The target was an FHA domain-containing protein from Chordata.

Target sequence: MKGYLKTTGWVFKLQAETTTVGTHRDCDLCLQNGGVEEHHALIEWSKSEPCFVLSDLNSAHGTYVNDCRIHNAAVRLTPGDELHFGYGGSTYQLAVESPSMSDIIYKLSICV

Starting antibody Fv, with VH and VL each numbered sequentially: VH: QVQLVQSGAELKKPGSSVKVSCKASGYIFTIYGINWVKQAPGQGLEWIGRILPYYDETHYNQDFKDKATLTVDKSTNTAYMELSSLRSEDTAVYYCARNLKGGGFDWGQGTLVTVSS VL: DIQMTQSPSTLSASVGDRVTITCKASENIDYFVSWYQQKPGKAPKLLIYGADSLQTGVPSRFSGSGSGTDFTLTISSLQPDDFATYYCGQNDNYEYTFGQGTKVEVK

A model of the two together, with the target as the first chain:
């Protein structure tokens, strides 16, 4: 399933199955803002739901969907949901449609 | 250091089953999918399926969904592939592999399964 | 399924040669292509991910290029250790597919 995390000025294309989020250099979405664990969260396509599922990996400072903390739990995502991780970082909106041609697209991994 | 260590070679008769193990170490087992790939003698690579250890969710190549069953044991960081109703065309080397960033595979050493009368 | 077609199937080369292997996808896969090297009796080894990103520990004589449907693996100066079979693989969807392989052998 094709999915995207949209933020100001750029878009990150989700992996088809599993996207890893954290400060570790091997994460697909590598975040340098405060309160982010080495392995902080997962975004996975669930064929059985079917939808993207966001899981918090027991983070100390939280994973958030529409400003509501999910703690050591998994939640179904809906297109338009706004995600953030830890504190002081960007907000990411889940999209399932192709981004505008004017947006910068990161498709493999990025560290911000 | 990341390692995927597979169980040893198997010699099986037609109609039997086999369960191949893949023990992972050196990384967080639950956050990376484990893929299985078949390579018949002198042939290329054929993707069998993937298991997502966090949910135990499986995705199968349509050609293998009635042949292979993928499971994990999170307590031992071990993935398993069971092949049922073995036939001579199931003779192959079977690899487990984890996803790396960007979607590339990091492979185990392979397990030869030989099916003969 | 996305088919990956490699060319050539077999390639004869000498040490020092520039070697080029191509892979064509049946549909646009952006840059979600990996290249693998396999020697007899051994598991495949990842060389290139994301069409053009060199995996850690892989010699710089290996490079990848392309996007969309047409992809290339290049060995700038073939070494004795490089005689092997090479595979491309796509990971733009949840069902992974591989090219049929290219055997690089001594001329």

All structures and binding effects were predicted by computation, and none was measured.

## Step 1

Replacing VH isoleucine 31 to valine, VH histidine 59 to leucine and VL phenylalanine 32 to arginine was predicted to be damaging. The original side chains had rested against target His39, Leu42 and Leu57 (Ile31), Lys47 (His59), and Lys13 and Leu108 (Phe32). The variant could not be placed reliably, but arginine beside target Lys13 may have been repelled.

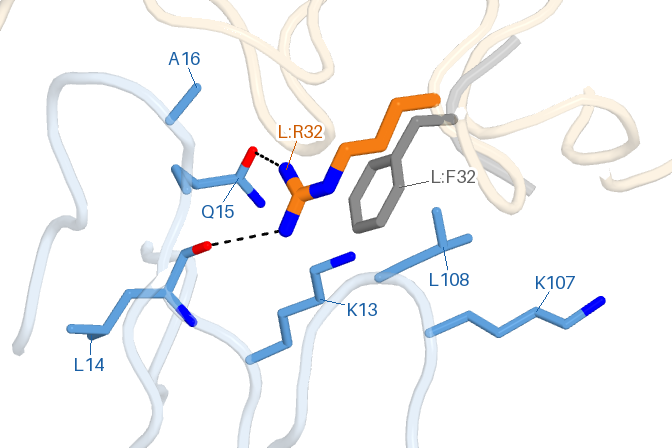
VL phenylalanine 32 to arginine near target Lys13 and Leu108, with the old side chain gray, the new one orange and target residues blue. Each close-up shows one of several predicted models, with close polar atoms joined by dashes; the text goes by what most predictions agree on, which may be fewer bonds.

## Step 2

VH tyrosine 54 to proline, VH tyrosine 55 to alanine and VL phenylalanine 32 to histidine gave a large predicted loss. The tyrosines had covered target Leu42, Glu44, Val53, Leu57 and Ala74, and Tyr55 had hydrogen-bonded to target Ser55. No dependable model emerged. Removing both rings plausibly stripped this patch, and proline may have distorted CDR-H2.

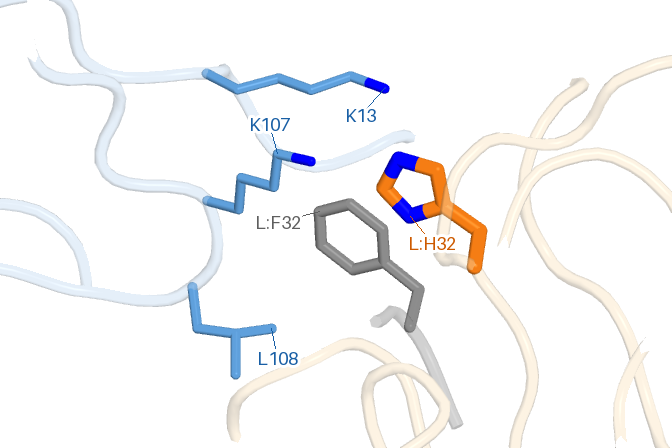
VL phenylalanine 32 to histidine beside target Lys13, Lys107 and Leu108.

## Step 3

The calculation strongly disfavored VH isoleucine 31 to glutamine, VH leucine 52 to tyrosine and VL glycine 50 to arginine. VH Leu52 had only grazed target Thr18 and Glu44, and VL Gly50 had skirted target Leu108. The variant's placement was uncertain. Larger side chains may have crowded these sites, while glutamine brought a polar group toward the target leucines.

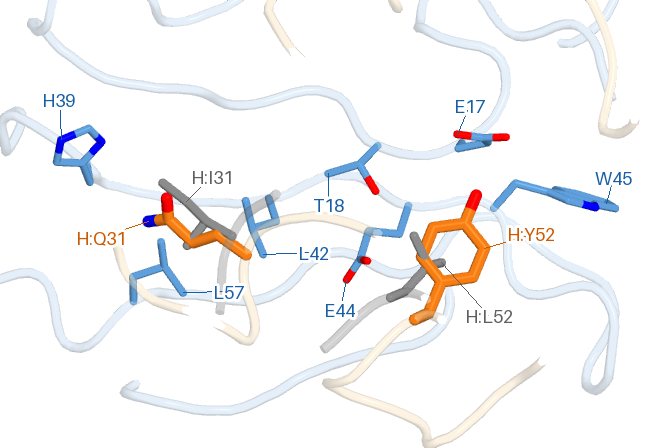
VH isoleucine 31 to glutamine and leucine 52 to tyrosine among target Thr18, His39, Leu42, Glu44 and Leu57.

## Step 4

VH asparagine 99 to arginine with VL phenylalanine 32 to aspartate produced a large predicted gain. VH Asn99 had lacked a steady partner, whereas arginine formed salt bridges with target Glu17 and Asp28 and hydrogen bonds to Gln15 and the Thr18 backbone. VL Asp32 gave up the ring's contact with target Leu108 but paired with Lys13. Both replacements supplied complementary charge, a likely source of their joint benefit, and the variant became the parent sequence.

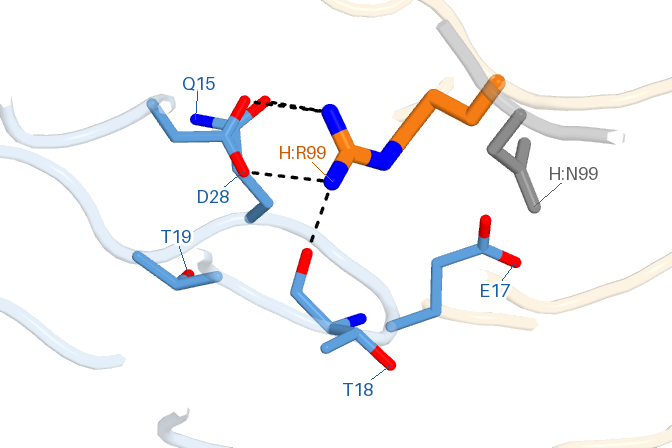
VH asparagine 99 to arginine with target Gln15, Glu17, Thr18 and Asp28.

## Step 5

VH glycine 33 to asparagine, VL tyrosine 31 to aspartate and VL tyrosine 94 to glutamate were predicted to be advantageous together. Where glycine had hardly reached target Glu17, VH Asn33 hydrogen-bonded to both Glu17 and Thr18. VL Glu94 exchanged ring contacts with target Ala16 and Trp45 for a salt bridge to Lys47. The new polar bonds apparently outweighed losing VL Tyr31's contact with target Tyr106 and VH Arg50's salt bridge to target Glu17. All three replacements were carried forward.

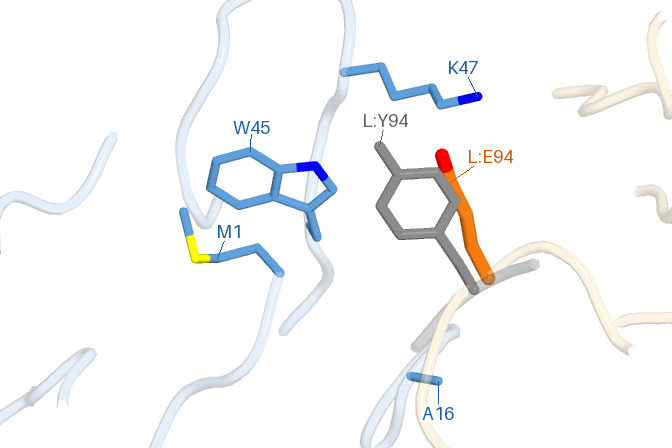
VL tyrosine 94 to glutamate near target Ala16, Trp45 and Lys47.

## Step 6

A large predicted loss followed VH arginine 99 to glycine, VL asparagine 91 to alanine and VL glutamate 94 to leucine. No reliable complex was obtained. VL Asn91 had merely brushed target Ala16, so the likelier cause was removal of the charges that had paired with target Glu17, Asp28 and Lys47.

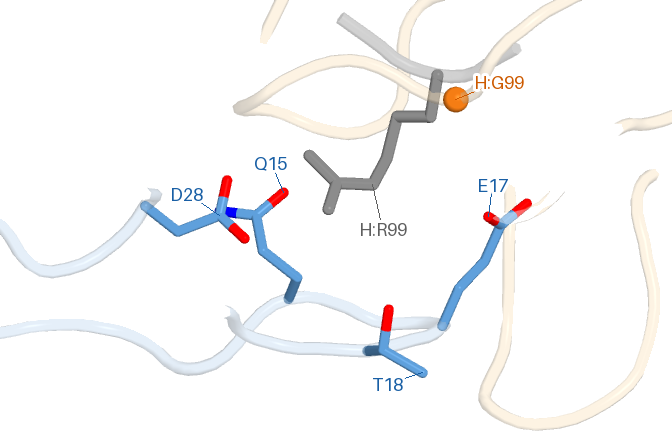
VH arginine 99 to glycine beside target Gln15, Glu17, Thr18 and Asp28.

## Step 7

VH leucine 52 to asparagine, VH lysine 101 to valine and VL aspartate 30 to glutamine were expected to hurt considerably. VH Lys101 had hydrogen-bonded to the target backbone at Arg25 and Cys27, which valine's side chain could not do. Neutral glutamine could not reproduce VL Asp30's salt bridges to target Lys2 and Lys13. Either loss may have mattered, but the variant's position remained unresolved.

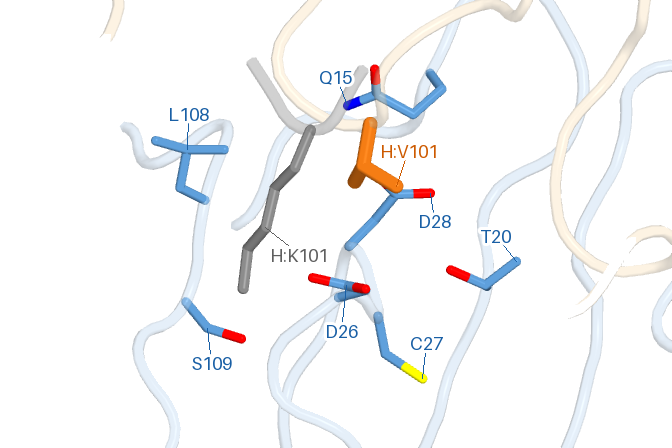
VH lysine 101 to valine, overlaid on the parent's pose, near target Asp26, Cys27 and Asp28.

## Step 8

VH tyrosine 32 to phenylalanine, VH asparagine 33 to arginine and VL glutamate 94 to tyrosine were predicted to be highly damaging. VH Tyr32 had lain against target Thr20. Without a trustworthy model, the causes could only be inferred: arginine may have been too long for VH Asn33's site at target Glu17 and Thr18, and tyrosine lacked the charge to pair with target Lys47.

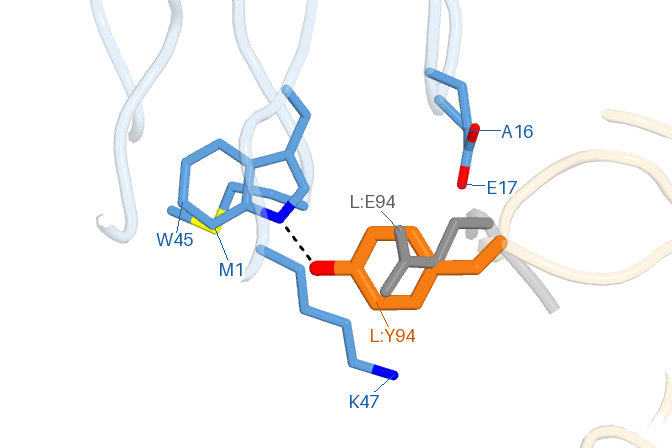
VL glutamate 94 to tyrosine near target Ala16, Glu17, Trp45 and Lys47.

## Step 9

The calculation disfavored VH asparagine 33 to tyrosine, VL glycine 50 to serine and VL asparagine 91 to glycine. VH Tyr33 still touched target Glu17 and Thr18, but its hydrogen bond went to Glu44 instead. VH Ile31 and Tyr54 lost contact with target Leu42, suggesting that the ring shifted the fit. Both VL positions remained marginal to the interface.

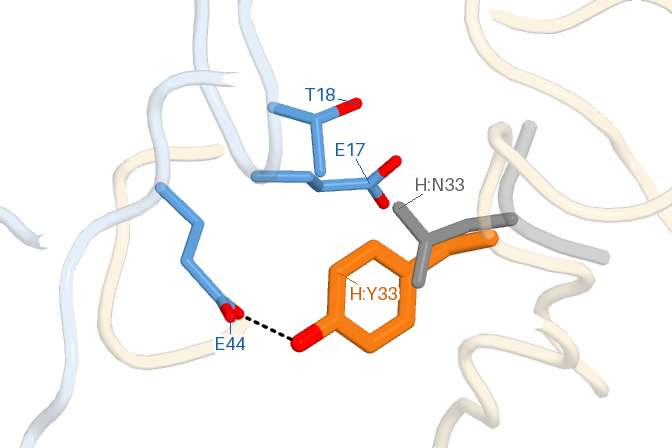
VH asparagine 33 to tyrosine with target Glu17, Thr18 and Glu44.

## Step 10

VH asparagine 33 to glycine, VL asparagine 91 to threonine and VL tyrosine 96 to tryptophan resulted in a predicted loss. Glycine surrendered the hydrogen bonds to target Glu17 and Thr18, and VL Trp96 touched Glu17 without keeping tyrosine's hydrogen bond. VL Glu94's salt bridge to target Lys47 also disappeared. The thinner polar network probably accounted for the decline.

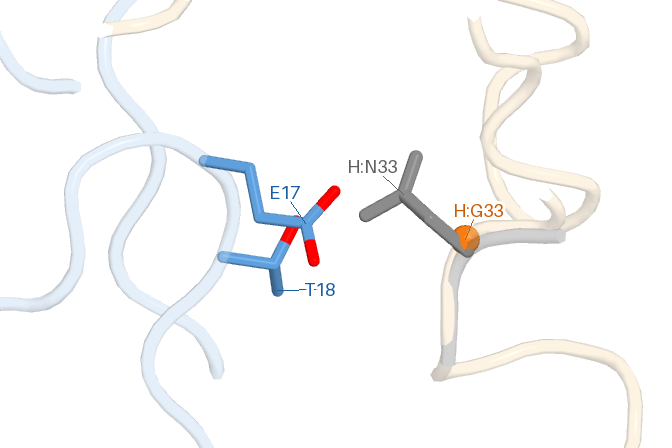
VH asparagine 33 to glycine beside target Glu17 and Thr18.

## Step 11

VH asparagine 35 to aspartate, VH glycine 102 to serine and VL aspartate 32 to glutamate were strongly disfavored by the calculation, which found no convincing arrangement. VH Asn35 had hydrogen-bonded to target Glu17, so aspartate probably set like charges together. VL Glu32 kept the charge suited to target Lys13 but lengthened its reach.

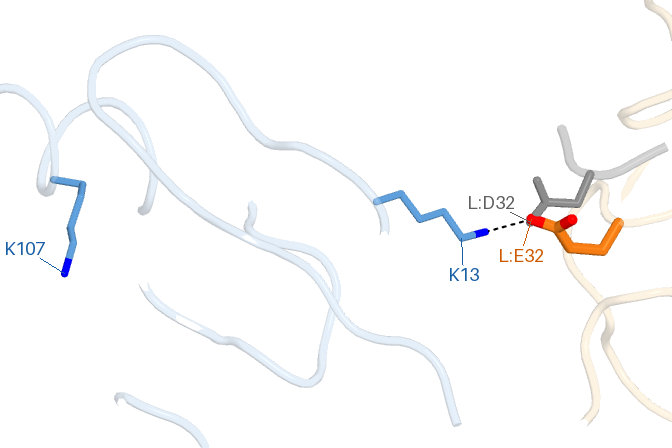
VL aspartate 32 to glutamate near target Lys13 and Lys107.

## Step 12

Combining VH asparagine 33 to glutamine, VH glycine 102 to aspartate and VL aspartate 32 to glutamate gave a large predicted loss. The complex was again poorly defined. Longer side chains may have spoiled the bonds to target Glu17, Thr18 and Lys13. VH Gly102 had no steady partner, but CDR-H3 may have needed its flexibility.

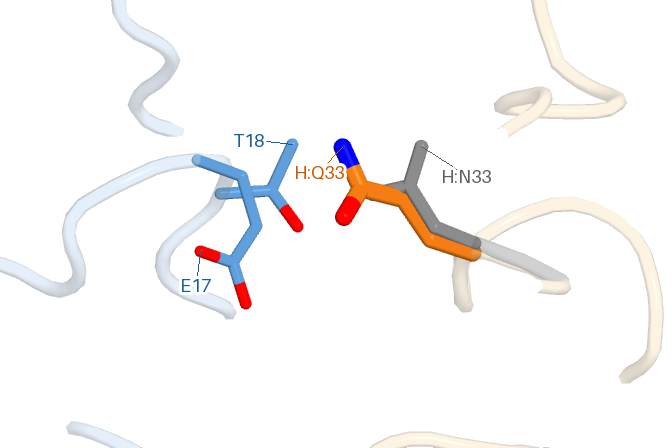
VH asparagine 33 to glutamine beside target Glu17 and Thr18.

## Step 13

VH tyrosine 55 to phenylalanine, VH glycine 104 to leucine and VL aspartate 92 to tyrosine were expected to help. VH Phe55 lost the hydrogen bond to target Ser55 and leaned on Glu44, while VH Leu104 stayed clear of the target. VL Tyr92 traded salt bridges with target Lys2 and Lys13 for close contact and a backbone hydrogen bond with Lys2. At target Glu17, VH Asn33 let go and VH Arg50 regained its salt bridge. These exchanges offered no single explanation, and the variant became the parent sequence.

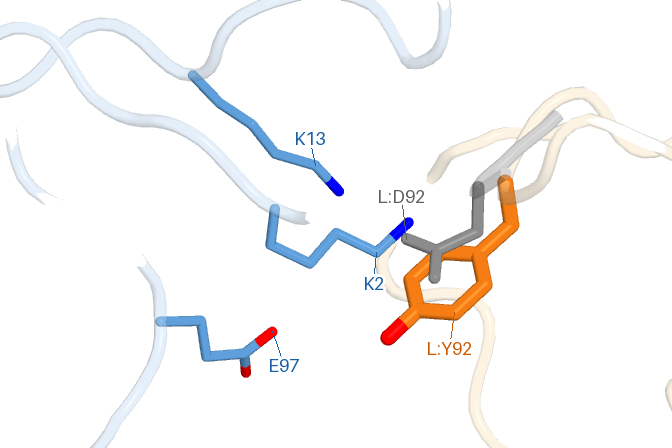
VL aspartate 92 to tyrosine with target Lys2, Lys13 and Glu97.

## Step 14

The calculation favored VH isoleucine 31 to valine, VH tyrosine 54 to leucine, VH glutamate 57 to histidine and VL asparagine 93 to threonine. VH Glu57 had sat near the like charge of target Glu44, whereas histidine hydrogen-bonded to it. VL Asp31 also gained a salt bridge to target Lys13. These changes plausibly offset the reduced contact of the smaller VH Val31 and Leu54 around target Leu57. VL Thr93 remained peripheral, and all four replacements were retained.

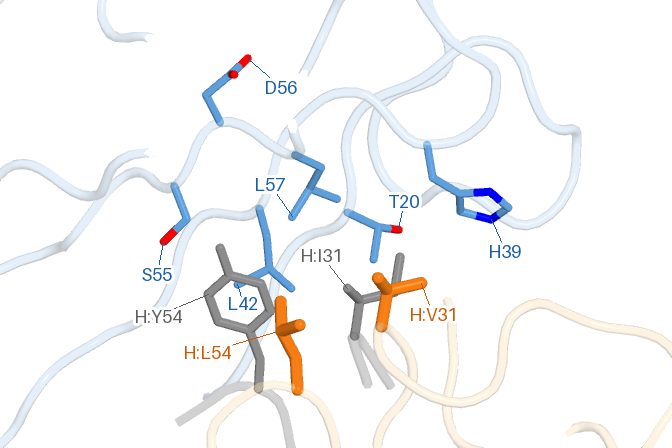
VH isoleucine 31 to valine and tyrosine 54 to leucine near target Thr20, His39, Leu42, Ser55 and Leu57.

## Step 15

VH isoleucine 28 to leucine, VH arginine 98 to leucine and VL glutamate 94 to leucine were predicted to be severely damaging. VH Leu28 preserved contact with target His39, and VL residue 94 moved from target Glu17 to Ala16, Trp45 and Lys47. However, VH Leu98 lost the salt bridge to target Asp26, and VH Arg50 lost its own to target Glu17. Added nonpolar contact apparently could not compensate.

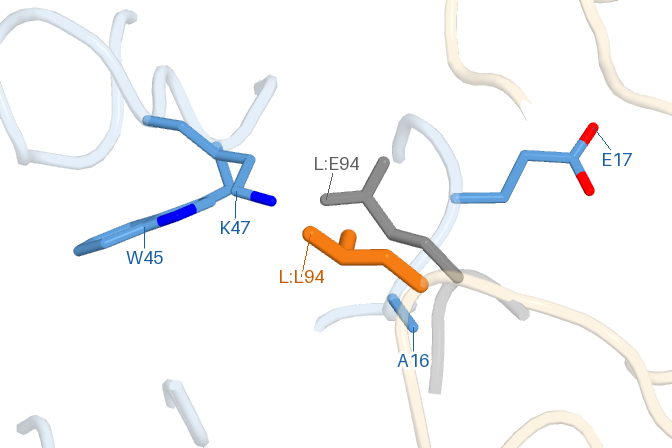
VL glutamate 94 to leucine among target Ala16, Glu17, Trp45 and Lys47.

## Step 16

Reverting VH histidine 57 to glutamate, VH arginine 99 to asparagine and VL aspartate 32 to phenylalanine was expected to hurt substantially. VH Glu57 again faced the like charge of target Glu44. VH Asn99 kept only a hydrogen bond and contact with target Glu17, and VL Phe32 touched target Lys13 without a salt bridge. Poorer charge matching was the probable cause.

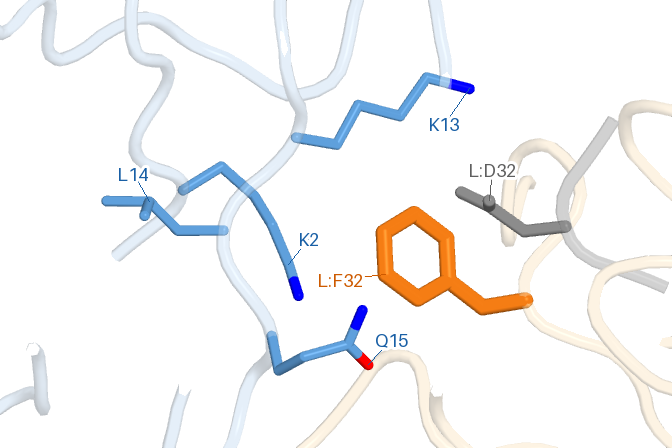
VL aspartate 32 to phenylalanine near target Lys2, Lys13 and Gln15.

## Final design and target preferences

The best design came from step 14, with a confidently modelled interface and a large predicted gain over the start.

Final sequence: VH: QVQLVQSGAELKKPGSSVKVSCKASGYIFTVYNINWVKQAPGQGLEWIGRILPLFDHTHYNQDFKDKATLTVDKSTNTAYMELSSLRSEDTAVYYCARRLKGGLFDWGQGTLVTVSS VL: DIQMTQSPSTLSASVGDRVTITCKASENIDDDVSWYQQKPGKAPKLLIYGADSLQTGVPSRFSGSGSGTDFTLTISSLQPDDFATYYCGQNYTEEYTFGQGTKVEVK

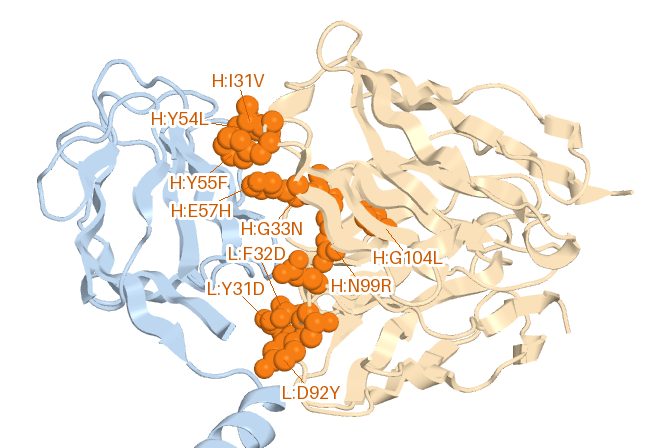
The final complex, with the target pale blue, the binder pale orange and side chains that differ from the start as orange spheres.

Because replacements always came in groups, individual contributions remained inferences. The predictions chiefly favored matched charge. Arginines at VH 50 and 99 met target Glu17, VH Arg98 met target Asp26, and VH Lys101 reached the neighboring target backbone. Aspartates at VL 30, 31 and 32 surrounded target Lys13.

Elsewhere, the favored designs had a compact amide at VH 33 for target Thr18, histidine at VH 57 for target Glu44, and glutamate at VL 94, although its salt bridge to target Lys47 did not persist. Nonpolar or aromatic side chains at VH 28, 31 and 32 covered target His39, VH Leu52 and Phe55 covered the patch around target Leu42, Glu44 and Ser55, and VL Tyr92 lay against target Lys2.

The predictions argued against acids facing target Glu17 or Glu44, a positive charge beside target Lys13, removal of the CDR-H3 basic residues, and lengthening or deleting the side chain of VH Asn33.